The target is an HTH merR-type domain-containing protein from Vibrionales.

Target sequence: MDKYKISDLAKEFDITTRSIRFYEDVGLIEPERKGNIRVYQRRDKIRLKLILRGKRLGFSLAEIRELFELYDTKQSDGQLLKMLTIIDEKQAHLQQQLDDISVVMNELETAKERCKQALSNNKTNSQ

Starting minibinder sequence: ARRSSLLIRIFRALFNRLKPFFKRIVSVGRRLAAALDDADDDDDSEIKKKLKRLLRRVKRIAKFVRELAEFIEDLIEYIEEEDEEDS

This is the structural model for those sequences.
């Protein structure tokens, strides 16, 4: 049975225990309480992974909260389909960024080739 | 449960579409590295600076694609975990 202390999760994800407590305070993570000790389960770890990666990818905490709050399969599917659309848009944006890099790279190669031809012509003429 | 299986298949298909894109990222990176070698000892310092800048951008794109692939895997894991609790 997967049980974690707050310090175990903080160390694994290289975040502060304060950050994990914040996600609890806003209702994104709901650890079990055994006396004064917070016990985090596999479900809590999966949610924390989604929060941290989602933020790095530009998902809002509100979008992530909607996913968790729509526990009913019917409503969870709706938020998951929204996330599909967002992921597809992010992939298209990255595609465009790589296309832009390829264009600049080709321009630099063309400029370099023109410089080589100019230098070759100068060597021929200076003789 | 059957609907969740369809969603998992859709997310796996999206994950698999990242593979050819990642191959393209590697190809552009190799081309940039080769161009940097070619510019090393000449008076191409402006081109060399720009190529280094482009290579950093490609590395950032590679990192983001890796994060996106891992996020898709986390979403699949979440779907599977939620289905187990509903059963």
């Amino acid at each position: 049975m997967d049980k974690y202390k707050i310090s175990d999760l903080a160390k694994e994800f290289d975040i502060t225990t304060r950050s994990i407590r914040f996600y609890e305070d806003v209702g994104l993570i709901e650890p079990e309480r055994k006396g004064n000790i917070r016990v985090y389960q596999r479900r809590d770890k999966i949610r924390l992974k989604l929060i941290l990666r989602g933020k790095r990818l530009g998902f809002s905490l509100a979008e992530i909260r909607e996913l968790f709050e729509l526990y009913d399969t019917k409503q969870s599917d709706g938020q998951l389909l929204k996330m599909l659309t967002i992921i597809d848009e992010k992939q298209a944006h990255l595609q465009q960024q790589l296309d832009d890099i390829s264009v600049v790279m080709n321009e630099l190669e063309t400029a370099k080739e023109r410089c080589k031809q100019a230098l070759s012509n100068n060597k021929t003429n200076s003789q | 449960a059957r609907r969740s299986s369809l969603l998992i298949r859709i997310f796996r298909a999206l994950f698999n579409r990242l593979k050819p894109f990642f191959k393209r990222i590697v190809s552009v990176g190799r081309r940039l590295a080769a161009a940097l070698d070619d510019a090393d000892d000449d008076d191409d310092s402006e081109i060399k600076k720009k190529l280094k800048r482009l290579l950093r951008r490609v590395k950032r794109i590679a990192k983001f694609v890796r994060e996106l692939a891992e996020f898709i895997e986390d979403l699949i894991e979440y779907i599977e975990e939620e289905d187990e609790e509903d059963s």

All structures were computed, and each verdict on binding is a prediction from a modeled interface, not a measurement.

## Mutant 1

On the binder's first helix, Ile10 to Thr was paired with Asp38 to Glu. Ile10 had rested against target Leu84, and Asp38 had formed a salt bridge with target Lys112.

The mutant was a better predicted binder and became the working design. Thr10 still met Leu84, while Glu38 only grazed Lys112. These contacts do not explain the gain, and neither substitution was tested alone.

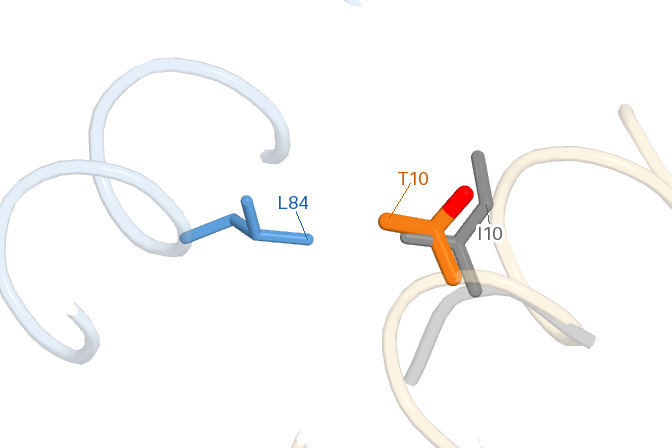
Binder Ile10 to Thr beside target Leu84, with the old side chain gray, the new one orange and target residues blue. Only one of the repeated predictions is pictured each time, with dashes for its possible hydrogen bonds; the text counts only contacts that most of the models share.

## Mutant 2

The second helix received Asp74 to Gln and Tyr78 to Glu. Asp74 had touched target Leu50 and bridged to Lys49 and Arg53. Tyr78 had nestled among target Ile46, Leu50, Leu67, Phe68 and Tyr71.

This pair ranked far worse, and no reliable complex emerged. Losing a charge partner and putting a carboxylate in a hydrophobic patch could each have been costly.

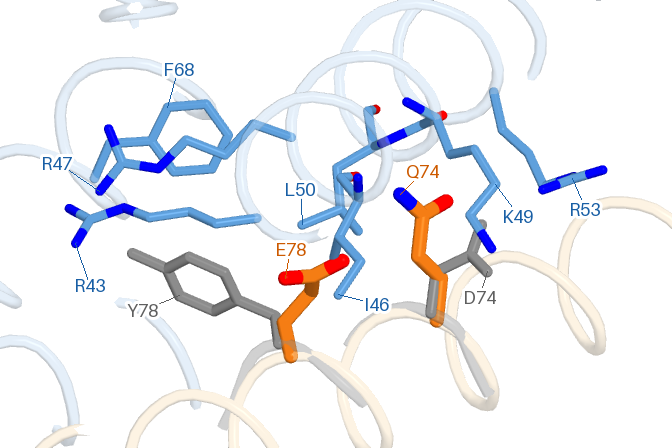
Tyr78 to Glu and Asp74 to Gln, overlaid on the earlier pose near target Ile46, Lys49, Leu50, Arg53 and Phe68.

## Mutant 3

Arg17 to Ile replaced the first helix's salt bridge partner for target Asp88. Arg57 to Gln changed a second-helix residue that lay against target Ile101.

The result was a far poorer predicted binder with no dependable pose. Isoleucine cannot pair with an aspartate, and glutamine offers a shorter nonpolar stem than arginine, so either may have contributed.

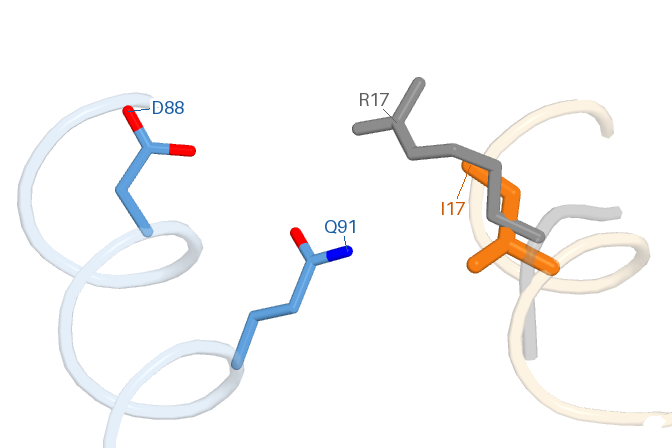
Arg17 to Ile near target Asp88 and Gln91.

## Mutant 4

Arg3 to Glu altered the binder's N-terminal end, which had brushed target Ser76 and Asp77. Val58 to Ser, on the second helix, altered a contact with target Ile101.

The mutant ranked far worse. Neither new residue held a steady contact, and despite some gains elsewhere, binder Phe11, Phe21 and Val28 lost target Leu80, Leu94 and Leu98, respectively. Serine probably suited the nonpolar surface poorly, and Glu3 may have been repelled by Asp77.

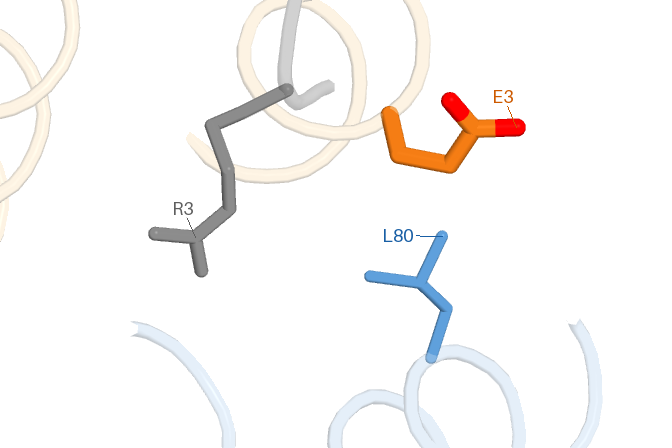
Arg3 to Glu near target Leu80, with the old binder overlaid on the new pose.

## Mutant 5

Phe21 to Leu came with Glu70 to Asp. Phe21, midway along the first helix, had covered target Leu94, Gln95 and Leu98, while Glu70 on the second had paired with target Arg53.

The ranking was about the same, so the working design stayed. Leu21 kept Leu94 and Gln95 but not Leu98, and Asp70 kept the salt bridge. Preserving each residue's chemical character apparently sufficed.

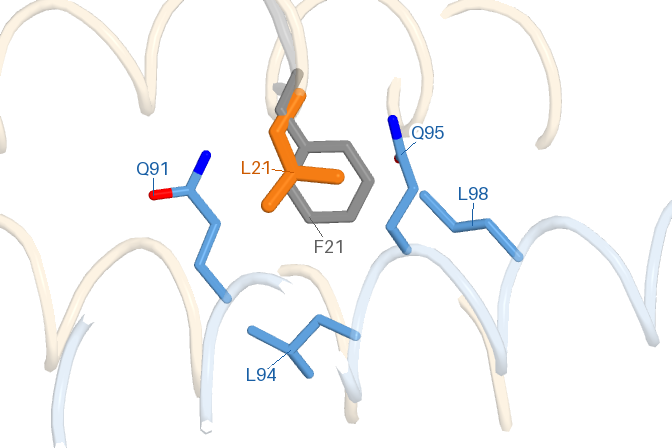
Phe21 to Leu among target Gln91, Leu94, Gln95 and Leu98.

## Mutant 6

Phe71 to Ile and Asp74 to Ser sat a turn apart on the second helix. Phe71 had occupied a pocket of target Leu50, Arg53, Gly54, Leu57, Phe59, Met83 and Ile87, beside Asp74's salt bridges to target Lys49 and Arg53.

Together they made a far poorer predicted binder, whose placement was uncertain. Isoleucine may have underfilled the space that tiny Gly54 leaves for a ring, but the loss of Asp74's charge could also explain it.

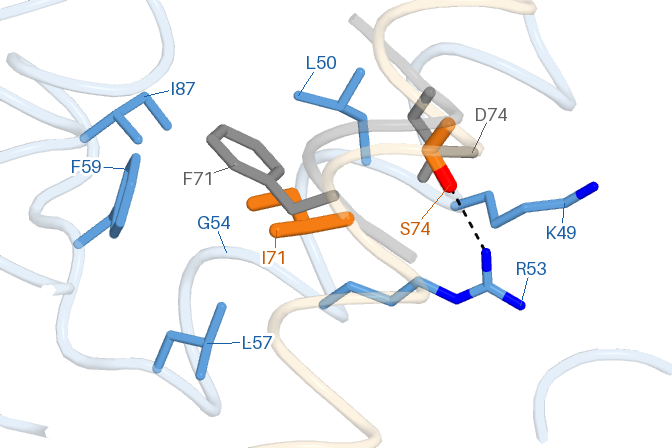
Phe71 to Ile and Asp74 to Ser near target Lys49, Leu50, Arg53, Gly54, Leu57, Phe59 and Ile87.

## Mutant 7

Ile47 to Glu changed a contact with target Lys112 near the start of the second helix. Phe71 to Glu changed the occupant of the pocket around target Gly54.

This mutant ranked far worse and gave no trustworthy pose. Burying a charge in that mostly nonpolar pocket was the likelier problem, even with target Arg53 nearby, though Glu47 could have played a part.

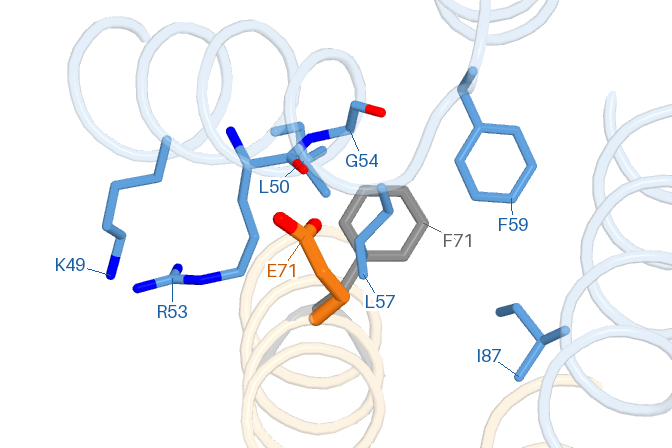
Phe71 to Glu, overlaid on the earlier pose among target Leu50, Arg53, Gly54, Leu57, Phe59 and Ile87.

## Mutant 8

Late in the second helix came Ile79 to Met and Glu81 to Val. Ile79 had leaned on target Leu80, and Glu81 had touched target Ile46 and bridged to Arg42.

Predicted binding was essentially unchanged, and the pair was not kept. Met79 retained Leu80 and added packing and a backbone hydrogen bond with target Tyr71. Val81 lay against target Arg42, Arg43 and Ile46. The added contacts may have offset the lost salt bridge.

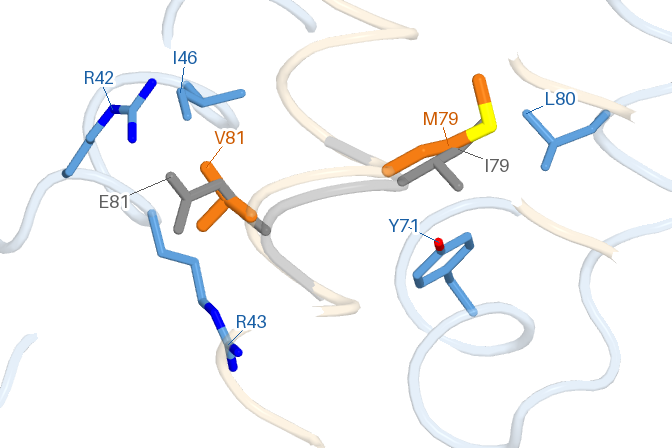
Glu81 to Val and Ile79 to Met near target Arg42, Arg43, Ile46, Tyr71 and Leu80.

## Mutant 9

Ser4 to Asn affected a first-helix position with no stable target contact. Glu77 to Phe replaced a second-helix residue that had bridged to target Arg42 and Lys49 while touching Ile46.

The mutant was a far poorer predicted binder. Neither new side chain settled on the target, and binder Phe11 and Leu68 lost target Leu80 and Ile87, respectively. Removing the acid from between two basic residues seemed the likelier cause.

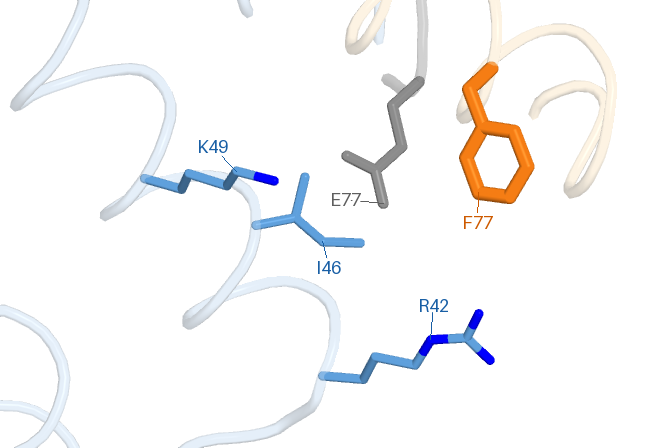
Glu77 to Phe near target Arg42, Ile46 and Lys49.

## Mutant 10

Leu18 to Phe, at a first-helix contact with target Gln91, accompanied Glu77 to Tyr, at the salt bridges to target Arg42 and Lys49.

The combination ranked far worse. Phe18 still touched Gln91, while Tyr77 met target Ile46 and hydrogen-bonded to Arg42. Together with mutant 9, this suggested that a neutral ring could not replace Glu77's charge, although both mutants carried a second substitution.

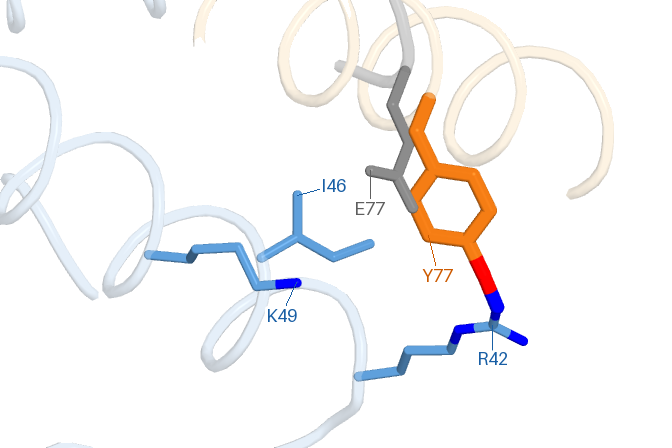
Glu77 to Tyr beside target Arg42, Ile46 and Lys49.

## Mutant 11

Leu51 to Ala was combined with Arg57 to Gln. These second-helix residues had pressed against target Leu108 and Ile101, respectively.

A far poorer predicted binder resulted. Ala51 scarcely reached Leu108, while Gln57 still met Ile101. Other contacts shifted, and binder Arg31 lost its hydrogen bond to target Asn106. A gap left by alanine was a plausible cause, but Gln57 also appeared in mutant 3 and remained a suspect.

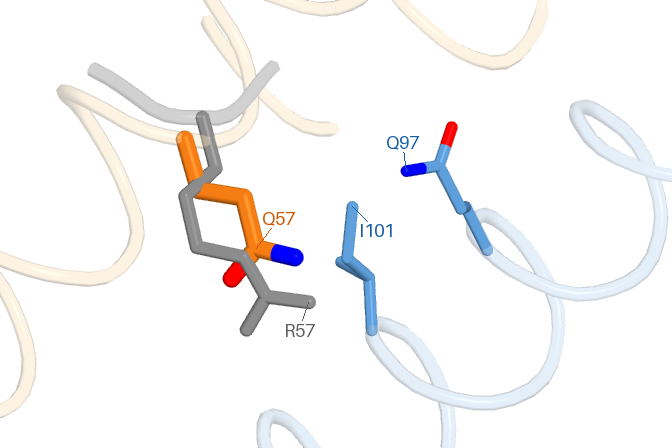
Arg57 to Gln near target Gln97 and Ile101.

## Mutant 12

Arg31 to Leu changed a first-helix residue that had touched target Met105, hydrogen-bonded to Asn106 and bridged to Glu109. Phe64 to Ser changed a second-helix ring lying on target Leu57, Lys90 and Leu94.

The mutant ranked far worse. Leu31 kept only Met105, Ser64 kept only Leu94, and binder Glu67 lost target Arg53 and Leu57. Both the missing polar bonds and the reduced nonpolar coverage probably mattered.

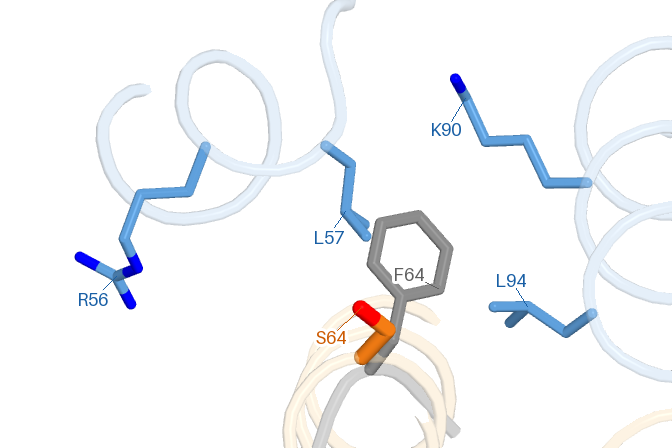
Phe64 to Ser near target Arg56, Leu57, Lys90 and Leu94.

## Mutant 13

Leu7 to Phe enlarged a first-helix residue that had contacted target Asp77, Leu80 and Leu81. Phe71 to Lys altered the ring in the pocket around target Gly54.

This was a far poorer predicted binder, without a convincing pose. Lysine would bring a positive charge into a nonpolar site next to target Arg53. Isoleucine, glutamate and lysine had all fared badly here, which pointed to a need for the ring, though none was tested alone.

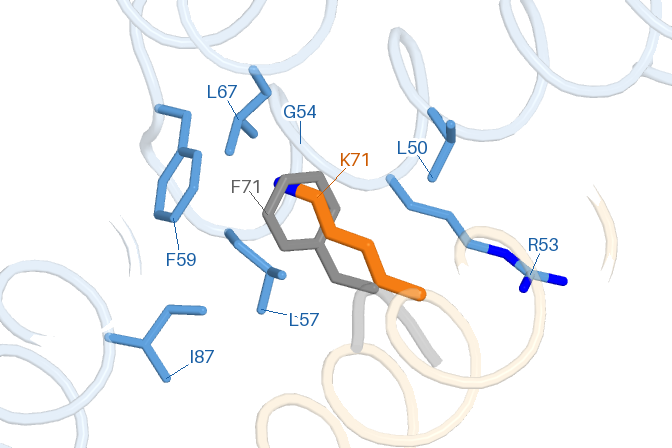
Phe71 to Lys among target Leu50, Arg53, Gly54, Leu57, Phe59 and Ile87.

## Mutant 14

Leu14 to Arg was paired with Glu67 to Asp. Leu14, on the first helix, had touched target Ile87. Glu67, on the second, had rested on target Leu57 and bridged to Arg53 and Arg56.

The mutant ranked better and became the working design. Arg14 lay along target Leu84 and formed a salt bridge with Asp88, while Asp67 kept Arg56 and Leu57 but gave up Arg53. Arginine's nonpolar stem and charged tip plausibly suited this mixed surface, but the credit could not be divided between the substitutions.

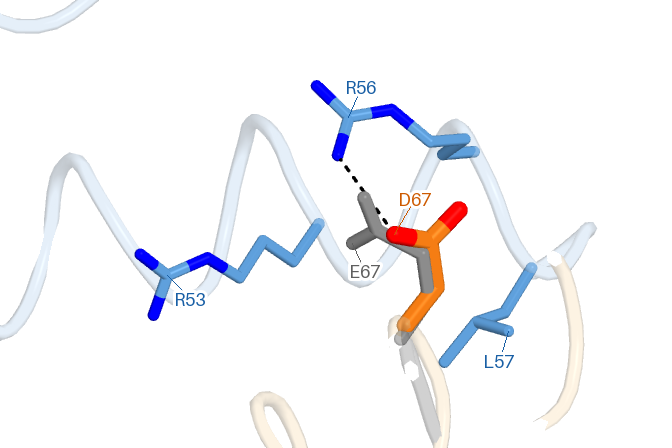
Glu67 to Asp beside target Arg53, Arg56 and Leu57.

## Mutant 15

The first helix received Ile25 to Thr and Ala35 to Leu. Ile25 had only skimmed target Leu98, and Ala35 had made no lasting contact.

The mutant ranked about level with the working design and was set aside. Thr25 met Leu98 and Leu35 reached target Glu109, but binder Leu54 lost target Met105. The gains and losses may simply have balanced.

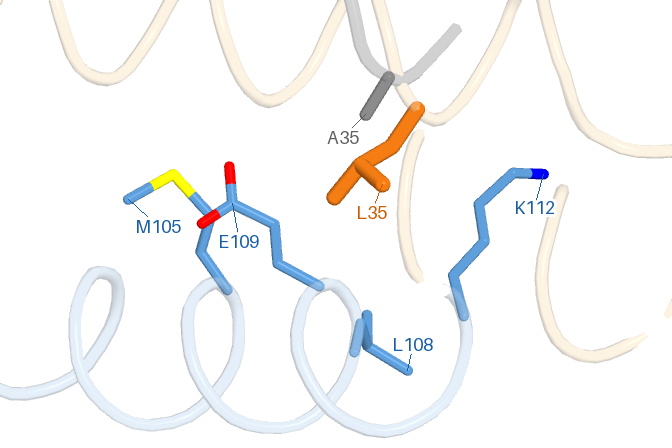
Ala35 to Leu near target Met105, Leu108, Glu109 and Lys112.

## Mutant 16

Lys50 to Gln and Leu75 to Ile changed second-helix residues that had rested on target Leu108 and Leu50, respectively.

Predicted binding hardly moved, and neither was carried forward. Gln50 still met Leu108, suggesting that this contact did not need a charge. Ile75 only brushed target Leu50, Leu80, Met83 and Ile87, while binder Phe71 gained Met83, perhaps compensating.

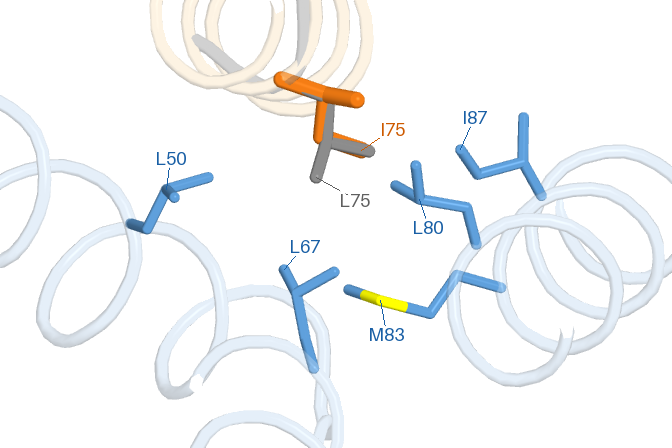
Leu75 to Ile among target Leu50, Leu67, Leu80, Met83 and Ile87.

## Mutant 17

Phe11 to Leu changed a first-helix ring spanning target Leu80, Leu84 and Ile87. Asp86 to Ala changed a C-terminal residue paired with Lys74 in a target loop.

The mutant was a poorer predicted binder. Leu11 reached only Leu84, Ala86 made no steady contact, and binder Tyr78 and Glu82 lost hydrogen bonds to target Asp72 and Lys74. Thinner packing, a looser hold on the loop, or both could have been responsible.

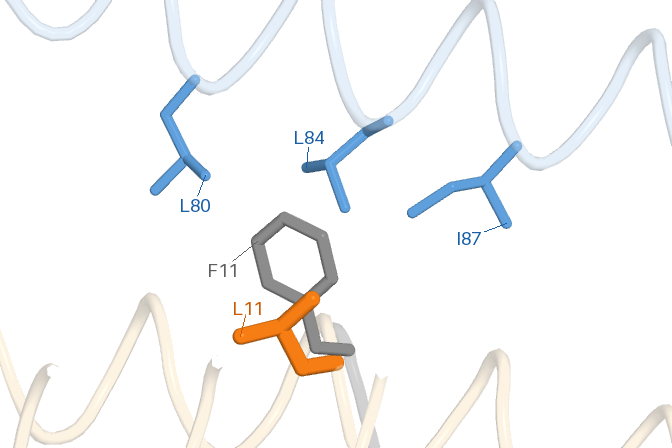
Phe11 to Leu near target Leu80, Leu84 and Ile87.

## The resulting design

Mutant 14 was the best overall, carrying Ile10 to Thr, Leu14 to Arg, Asp38 to Glu and Glu67 to Asp. It ranked far better than the start, and its interface was modeled with confidence.

Final sequence: ARRSSLLIRTFRARFNRLKPFFKRIVSVGRRLAAALDEADDDDDSEIKKKLKRLLRRVKRIAKFVRDLAEFIEDLIEYIEEEDEEDS

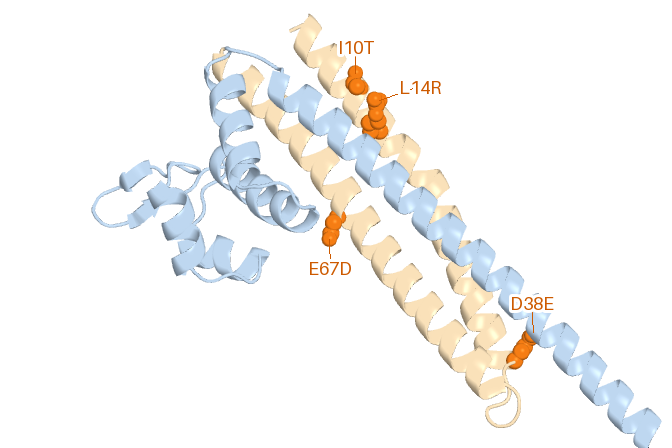
The final complex, with the target pale blue, the binder pale orange and side chains that differ from the start as orange spheres.

Because substitutions came in pairs, lessons about single positions remained inferences. The predictions favored large rings at binder Phe71, in the pocket around target Gly54, and Tyr78, near target Ile46 and Phe68. They also favored Phe64 over target Leu57 and Leu94, and Phe11 over target Leu80, Leu84 and Ile87. Binder Leu51 and Val58 extended the nonpolar coverage to target Leu108 and Ile101, with Arg57 alongside.

Around this core, the predictions favored complementary charges: acids at binder positions 67, 70, 74 and 77 facing the target's basic stretch from Arg42 to Arg56, and arginines at 14 and 31 facing target Asp88 and Glu109. Conservative substitutions were tolerated at binder positions 21, 70 and 75. What they argued against was shrinking the core side chains, putting charges in the hydrophobic pockets, or neutralizing Asp74 or Glu77.